# Side-chain replacements in a minibinder against a Bacteroidota thioesterase-like protein

## The starting design

The starting design was a 75-residue minibinder modelled against a fluoroacetyl-CoA-specific thioesterase-like domain-containing protein from Bacteroidota. Its first strand paired with a target strand, while its second helix lay against a target helix and the adjoining loop. All structures and binding outcomes described here were computed, and none was measured.

Target sequence: MIVTAHNTAIAMGSGDLSVFATPAMIALMEKAAMELAAQYCEPGQTTVGTRVNVDHKRATAVGIEVEARAELVSQEGRKLTFRVVATDERGEIGSGEHDRFIVDREKFMSKL

Starting binder sequence: MPEFESIDDIRREAERNGIRSMEDLRPFMRRVRREARRNGLADPMRTTYRRRGNRVSEEIRFSPDERVDFAFRLQ

The predicted pose of the binder on its target:
Amino acid sequence: MIVTAHNTAIAMGSGDLSVFATPAMIALMEKAAMELAAQYCEPGQTTVGTRVNVDHKRATAVGIEVEARAELVSQEGRKLTFRVVATDERGEIGSGEHDRFIVDREKFMSKL
Amino acid sequence: MPEFESIDDIRREAERNGIRSMEDLRPFMRRVRREARRNGLADPMRTTYRRRGNRVSEEIRFSPDERVDFAFRLQ
Repeated sequence: MIVTAHNTAIAMGSGDLSVFATPAMIALMEKAAMELAAQYCEPGQTTVGTRVNVDHKRATAVGIEVEARAELVSQEGRKLTFRVVATDERGEIGSGEHDRFIVDREKFMSKL
Repeated sequence: MPEFESIDDIRREAERNGIRSMEDLRPFMRRVRREARRNGLADPMRTTYRRRGNRVSEEIRFSPDERVDFAFRLQ
């Protein structure tokens, strides 16, 4: 994705600089993990995120492309554990861990 | 129904038929994992997924020397 005026820290209220926001980086990482996790679901199942533990180590300017990748590192029953990494054209900007749980879609929503 | 006998057969089918969405990708990647087990490959050490716009790539690594790579363009 391209860093825009809409996903900066100032725009998202997570800071006062016009740089790629940490919560936007986390959302990008979660999207990659969620799309990989979907491959482990049966019909009627989905995944929900339960933990994010990441570092945002380098700032990225507006107009620069960023991407994330997800590595599935373990599965214990319905729990999926991912290594997530975000990069820009100069290399890694953040990394860490993310957990998701496989749930039944209707059952999960019925308990809200 | 006939099963694919090798990971290469599954990859060739995906290329011929195209992968149009994440819904279509899921059954092919399940077949890849099943076929790896039938060929005696260990459980994957790592599965790496990357998406850039409508381009998707996935690497399934079974050992330092053994991996399978897939790349698709979603519509």

Binder T47 and Y49 made backbone hydrogen bonds to target L72 and A70. Around them, binder R46, R50, R51 and R52 formed salt bridges with target E71, E67, E35 and E65, respectively. From the second helix, binder M22, R26, M29, R30 and R33 met the target between E35 and E42, and binder E58 reached target Q39 from the second strand.

## Y49F

Binder Y49, in the first strand, rested against target A32, E35 and L36 and hydrogen-bonded to target E35. Replacing it with phenylalanine probably left the binder holding the target far less tightly than the starting design did.

No reliable pose emerged, and the replacement was dropped. Phenylalanine keeps the ring but lacks the hydroxyl, which suggests that the bond to the glutamate mattered.

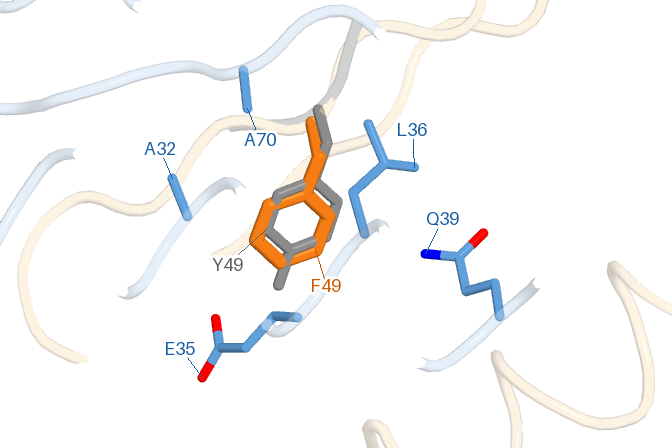
Y49F beside target A32, E35, L36 and A70, with the old side chain gray, the new one orange and target residues blue. The close-ups each come from a single predicted structure, whose polar contacts are dashed; only those that persist from model to model count as bonds in the text.

## R26H

Histidine replaced binder R26, which lay against target A38 and Q39 from the second helix. The predicted consequence was weakened binding.

The binder could not be placed with confidence, so arginine stayed. The shorter, stiffer histidine may have failed to reach the target helix.

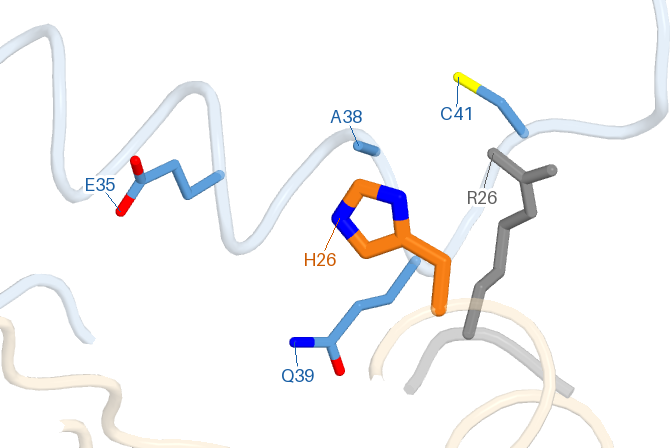
R26H with target E35, A38, Q39 and C41.

## R33M

Further along that helix, binder R33 hydrogen-bonded to target Q39 and Y40 and leaned on the latter. Carrying methionine there, the design was probably a weaker binder than the best design so far.

Its position on the target was uncertain, and it was set aside. Methionine offers a long chain for packing, but presumably could not replace arginine's hydrogen bonds.

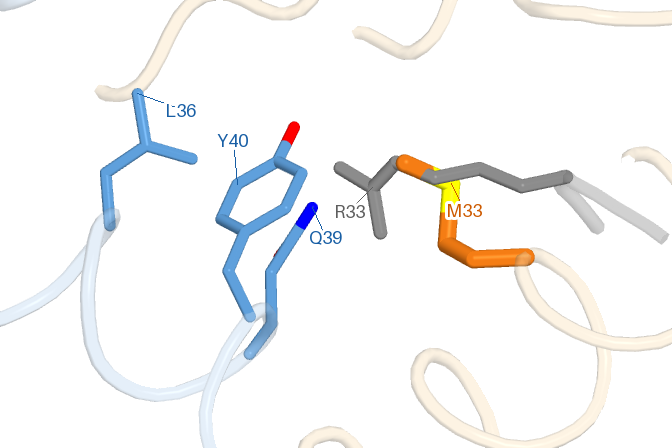
R33M with target L36, Q39 and Y40.

## R52I

Binder R52, a first-strand residue salt-bridged to target E65, became isoleucine. For predicted binding, the replacement was harmful.

The model settled on no clear arrangement, and R52 was retained. Although isoleucine generally suits strands, that preference apparently did not make up for the missing charge.

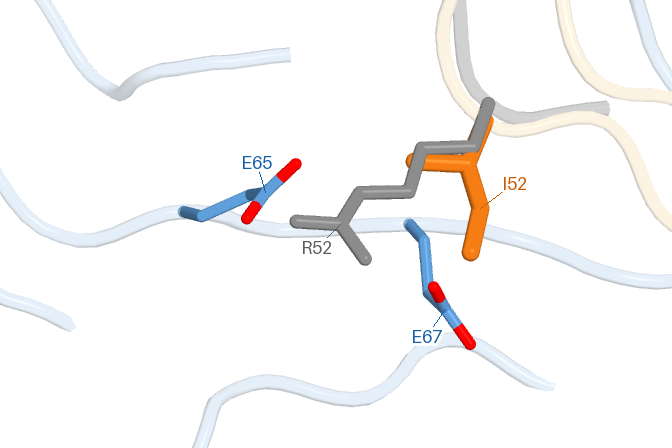
R52I with target E65 and E67.

## E58A

Alanine replaced binder E58, the second-strand residue hydrogen-bonded to target Q39. The computed outcome was a greatly destabilized complex.

No dependable pose was obtained, and the starting design remained the best so far. A methyl side chain cannot form a hydrogen bond, so losing the link to target Q39 was a plausible cause.

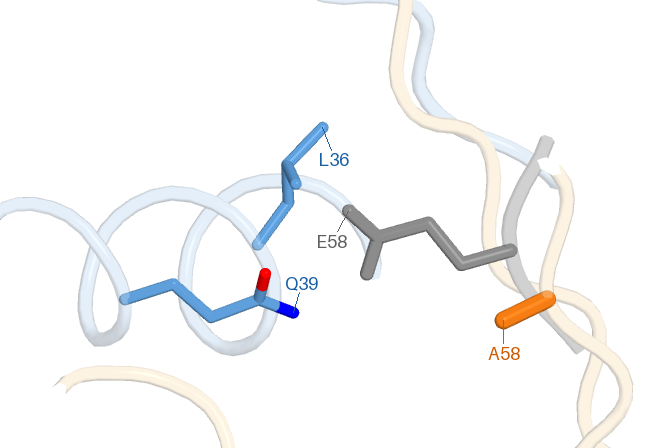
E58A, laid onto the earlier design's pose, with target L36 and Q39.

## E58Q

The same binder glutamate, with its bond to target Q39, was next changed to glutamine. In this model, the replacement appeared to leave the design better at binding, and it was carried forward.

Q58 kept the hydrogen bond. Elsewhere, binder L25, P44 and R46 gained packing against target Q39, S74 and V73, respectively. Binder R26 lost its packing against target A38, and binder R30 and R33 lost hydrogen bonds to the target C41 backbone and Q39. Together with the alanine result, this suggested that the position needed a polar group with reach, but no charge. A neutral amide may also sit more comfortably near an acidic surface.

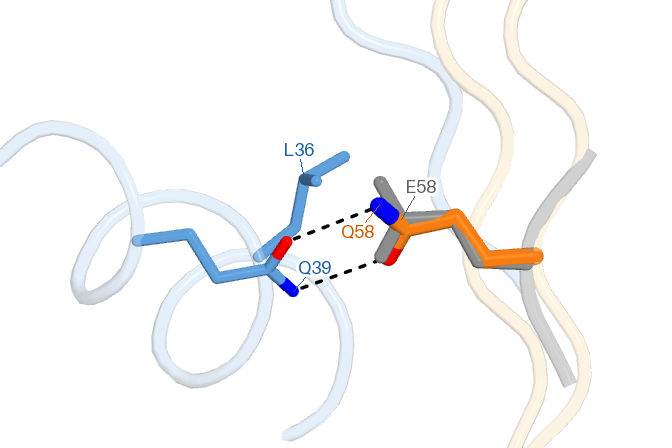
E58Q with target L36 and Q39.

## R46D

Binder R46, in the first strand, now paired with target E71 and touched target V73. Changing it to aspartate probably left the binder attached far less tightly than the best design so far.

D46 lay against target E71, bringing like charges together, while binder R51 gained packing against target E35. Turning an attraction into a repulsion was the likely cause, and the replacement was discarded.

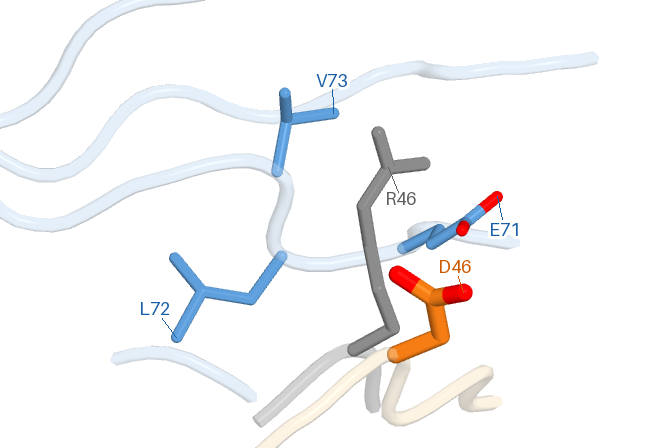
R46D with target E71, L72 and V73.

## R26Q, R46Y and R51N

This design combined R26Q, R46Y and R51N. Binder R26 had only grazed target A38, Q39 and C41, whereas R46 engaged target E71 and V73, and R51 bridged to target E35 while lying near the positive target K31. The modelled consequence was greatly weakened binding.

The design had no trustworthy placement and was not kept. Removing salt bridges from the first strand may have been responsible, but no single replacement could be blamed.

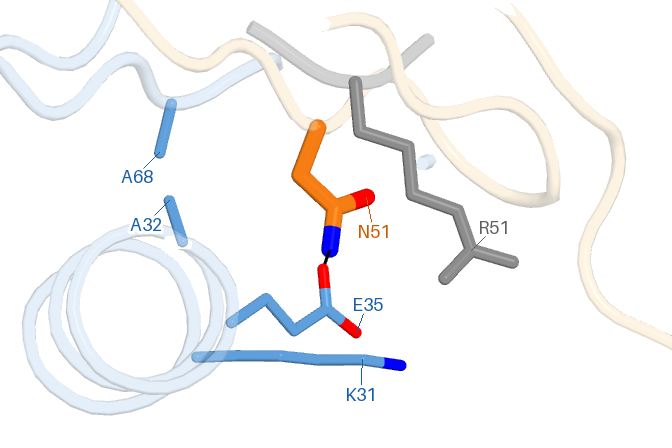
R51N with target K31, A32, E35 and A68.

## R33Y, R46M and R52N

Binder R33 rested on target Y40, R46 met target E71 and V73, and R52 now bridged to both target E65 and E67. Carrying R33Y, R46M and R52N, the design was probably a much weaker binder than the best so far.

Its contacts could not be assigned reliably, and the arginines stayed. The result fitted a need for positive charge opposite the target's glutamates, although the individual effects were unresolved.

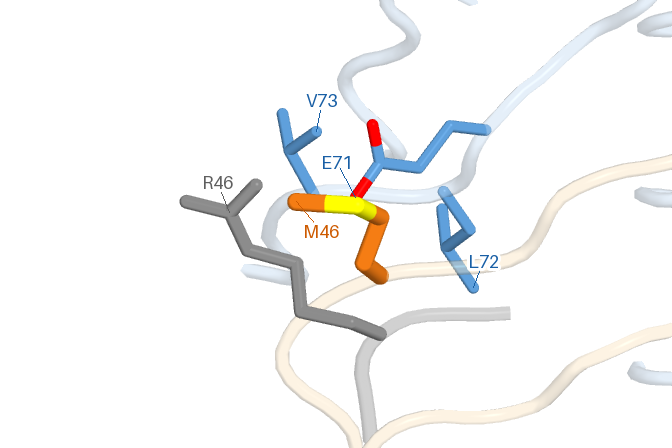
R46M, laid onto the earlier design's pose, with target E71, L72 and V73.

## E5R, T47V and R50Q

E5R altered a binder loop with no steady target contact, while T47V and R50Q altered the first strand. Binder T47 had touched target L36 and bonded to the backbone of target L72. Binder R50 had bridged to target E67 while pressing against the like-charged target R69. For predicted binding, the combination was beneficial, and it became the best design so far.

V47 preserved threonine's contacts, and R5 stayed clear of the target. Q50 gave up the salt bridge but still lay against target R69. Valine may have suited the nonpolar leucine better, and glutamine may have relieved repulsion, but none of the replacements was tested alone.

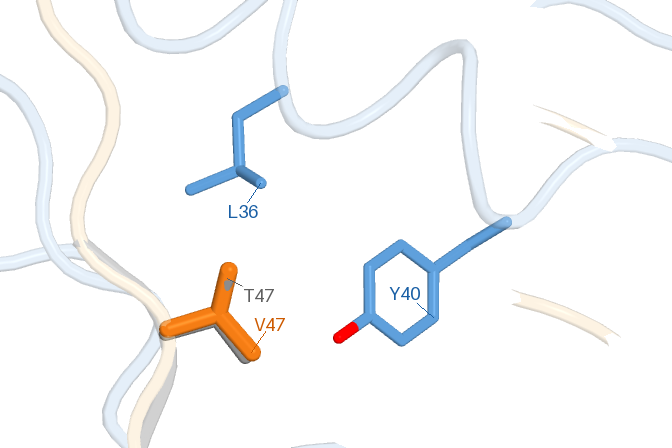
T47V with target L36 and Y40.

## P27A

Alanine replaced binder P27, which sat in the second helix without lasting target contact. The computed outcome was a more stable complex, and the replacement was carried forward.

A27 made no steady contact either, so contacts did not explain the gain. Proline lacks the backbone amide hydrogen used in helical bonding, and alanine may have steadied the helix that presents binder R26, R30 and R33.

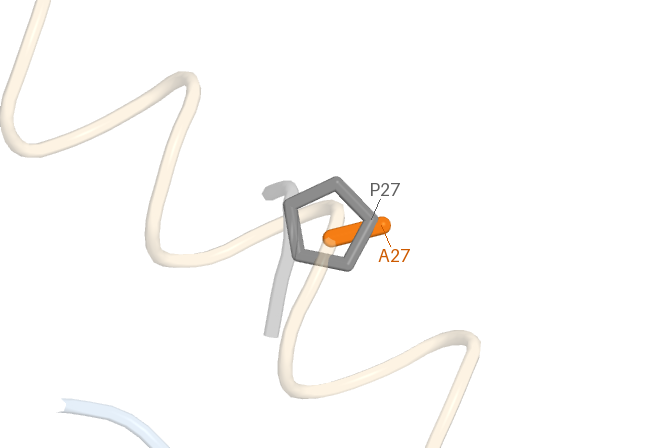
P27A, with no target residue close enough to be drawn.

## R33T, M45Y and R46F

Binder R33 now bonded to the backbone of target Q39 and touched target Y40. Binder M45, in a loop, brushed target L72, and R46 still engaged target E71 and V73. In this model, R33T, M45Y and R46F together appeared to leave the design far worse at binding.

No convincing pose was found, and the set was rejected. The aromatic rings apparently did not compensate for the arginines' polar contacts, though their bulk could also have contributed.

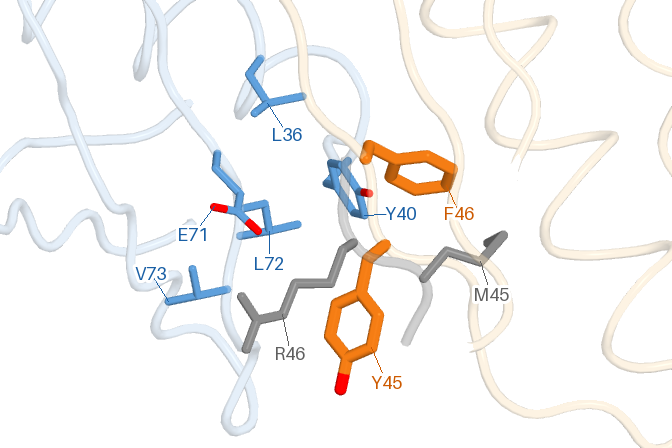
R46F and M45Y, laid onto the earlier design's pose, with target L36, Y40, E71, L72 and V73.

## R16S

Binder R16, in the first helix, had no persistent contact with the target. Replacing it with serine probably left the binder holding on about as tightly as before.

S16 also lay outside the interface. Binder R46 gained a hydrogen bond to the backbone of target V73 without evident benefit, and the replacement was not adopted.

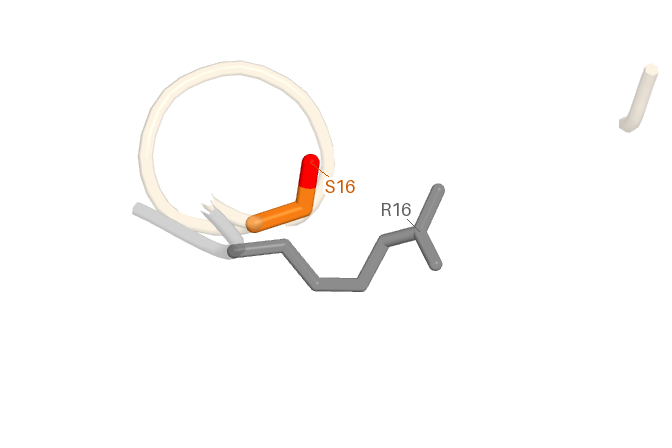
R16S, with no target residue near enough to show.

## E35F, D69A and R73E

E35F changed the binder's own E35, in the second helix, while D69A and R73E changed its third strand. None of these residues had touched the target consistently. The predicted consequence was strengthened binding, and all three replacements were carried forward.

The new side chains made no steady contacts, leaving the gain unexplained. An effect on the binder's fold was possible, but could not be traced to any one replacement.

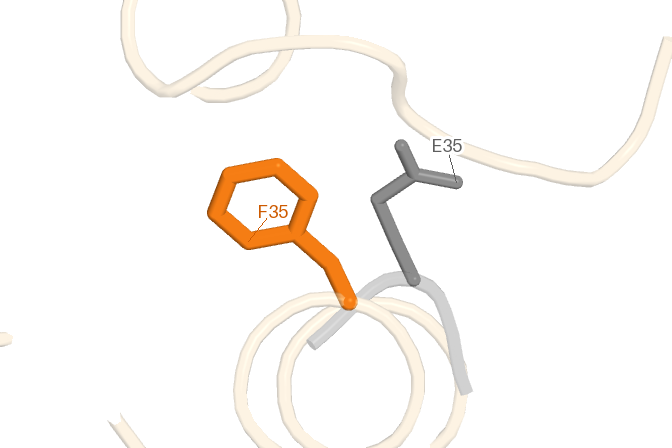
Binder E35F, with no target residue within drawing distance.

## N17G

Binder N17 occupied a loop and had no regular partner on the target. Carrying glycine there, the design probably bound much like the best so far.

G17 likewise found no partner and was not kept. Any added flexibility seemed to matter little to the interface.

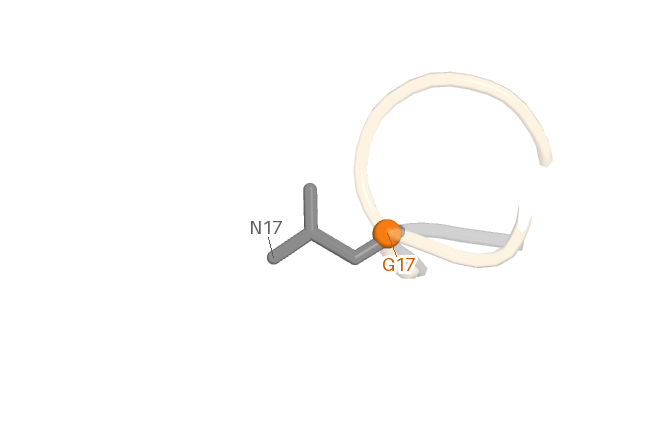
N17G, with no target residue close enough to appear.

## M1G, N17G and R37E

N17G was then combined with M1G at the binder's amino terminus and R37E in its second helix, all at positions without stable target contacts. For modelled binding, the combination was essentially inconsequential.

The new residues also remained off the interface, which may explain why even a charge reversal was tolerated. The best design so far was unchanged.

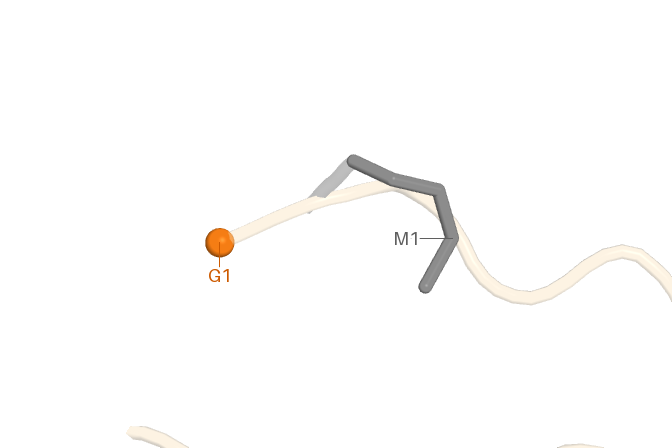
M1G, with the old binder laid onto the new pose and no target residue near enough to draw.

## L25F, Y49F and Q50E

Binder L25, in the second helix, touched target Q39, and Y49 retained its contacts with target A32, E35, L36 and A70. Binder Q50 lay against target R69 and by now hydrogen-bonded to target E67. The computed outcome of L25F, Y49F and Q50E together was a severely destabilized complex.

The binder took up no well-defined position, and the set was dropped. Y49F had already been very damaging alone in the starting design. Repulsion between binder E50 and target E67, or crowding by binder F25, may have added to the loss.

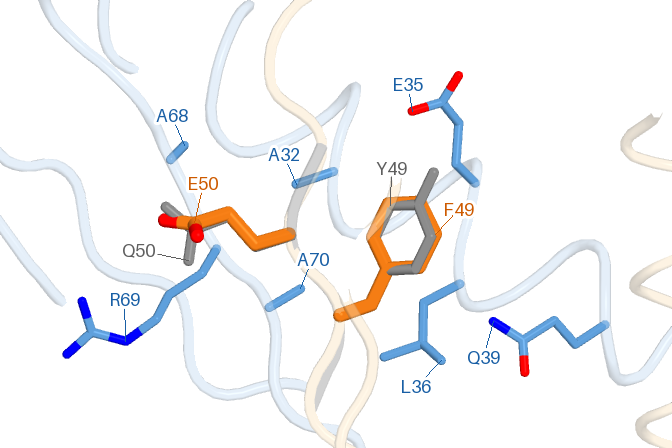
Y49F and Q50E with target A32, E35, L36, R69 and A70.

## The final design and what the target favored

The best design overall carried E5R, P27A, E35F, T47V, R50Q, E58Q, D69A and R73E. It was predicted to bind far better than the starting design, with a confidently modelled interface.

Final binder sequence: MPEFRSIDDIRREAERNGIRSMEDLRAFMRRVRRFARRNGLADPMRVTYQRRGNRVSQEIRFSPDERVAFAFELQ

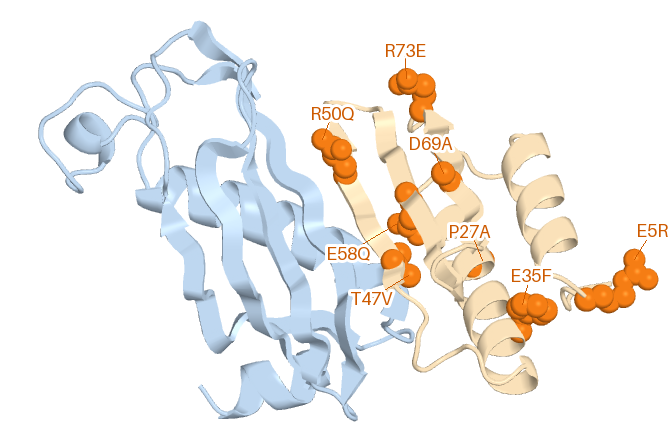
The final complex, with the target pale blue, the binder pale orange and side chains that differ from the start as orange spheres.

The predictions favored a binder strand paired with the target backbone at A70 and L72, carrying tyrosine at position 49 to pack against the target helix and bond to its E35. They favored arginines at binder positions 46 and 52, facing target E71 and E65/E67, and less certainly at 51, facing target E35. Valine at binder position 47 and neutral glutamine at 50 also suited this strand, although their support came from a combined replacement.

Around target Q39 and Y40, the preferred binder residues were glutamine at 58 and arginines at 26 and 33, with alanine in place of proline at 27. Binder L25 packed on target Q39 and R30 bridged to target E42, but neither was tested alone. The predictions argued against removing the binder's Y49 hydroxyl, truncating residue 58, placing an acid opposite target E71, or exchanging the favored arginines for shorter or nonpolar side chains.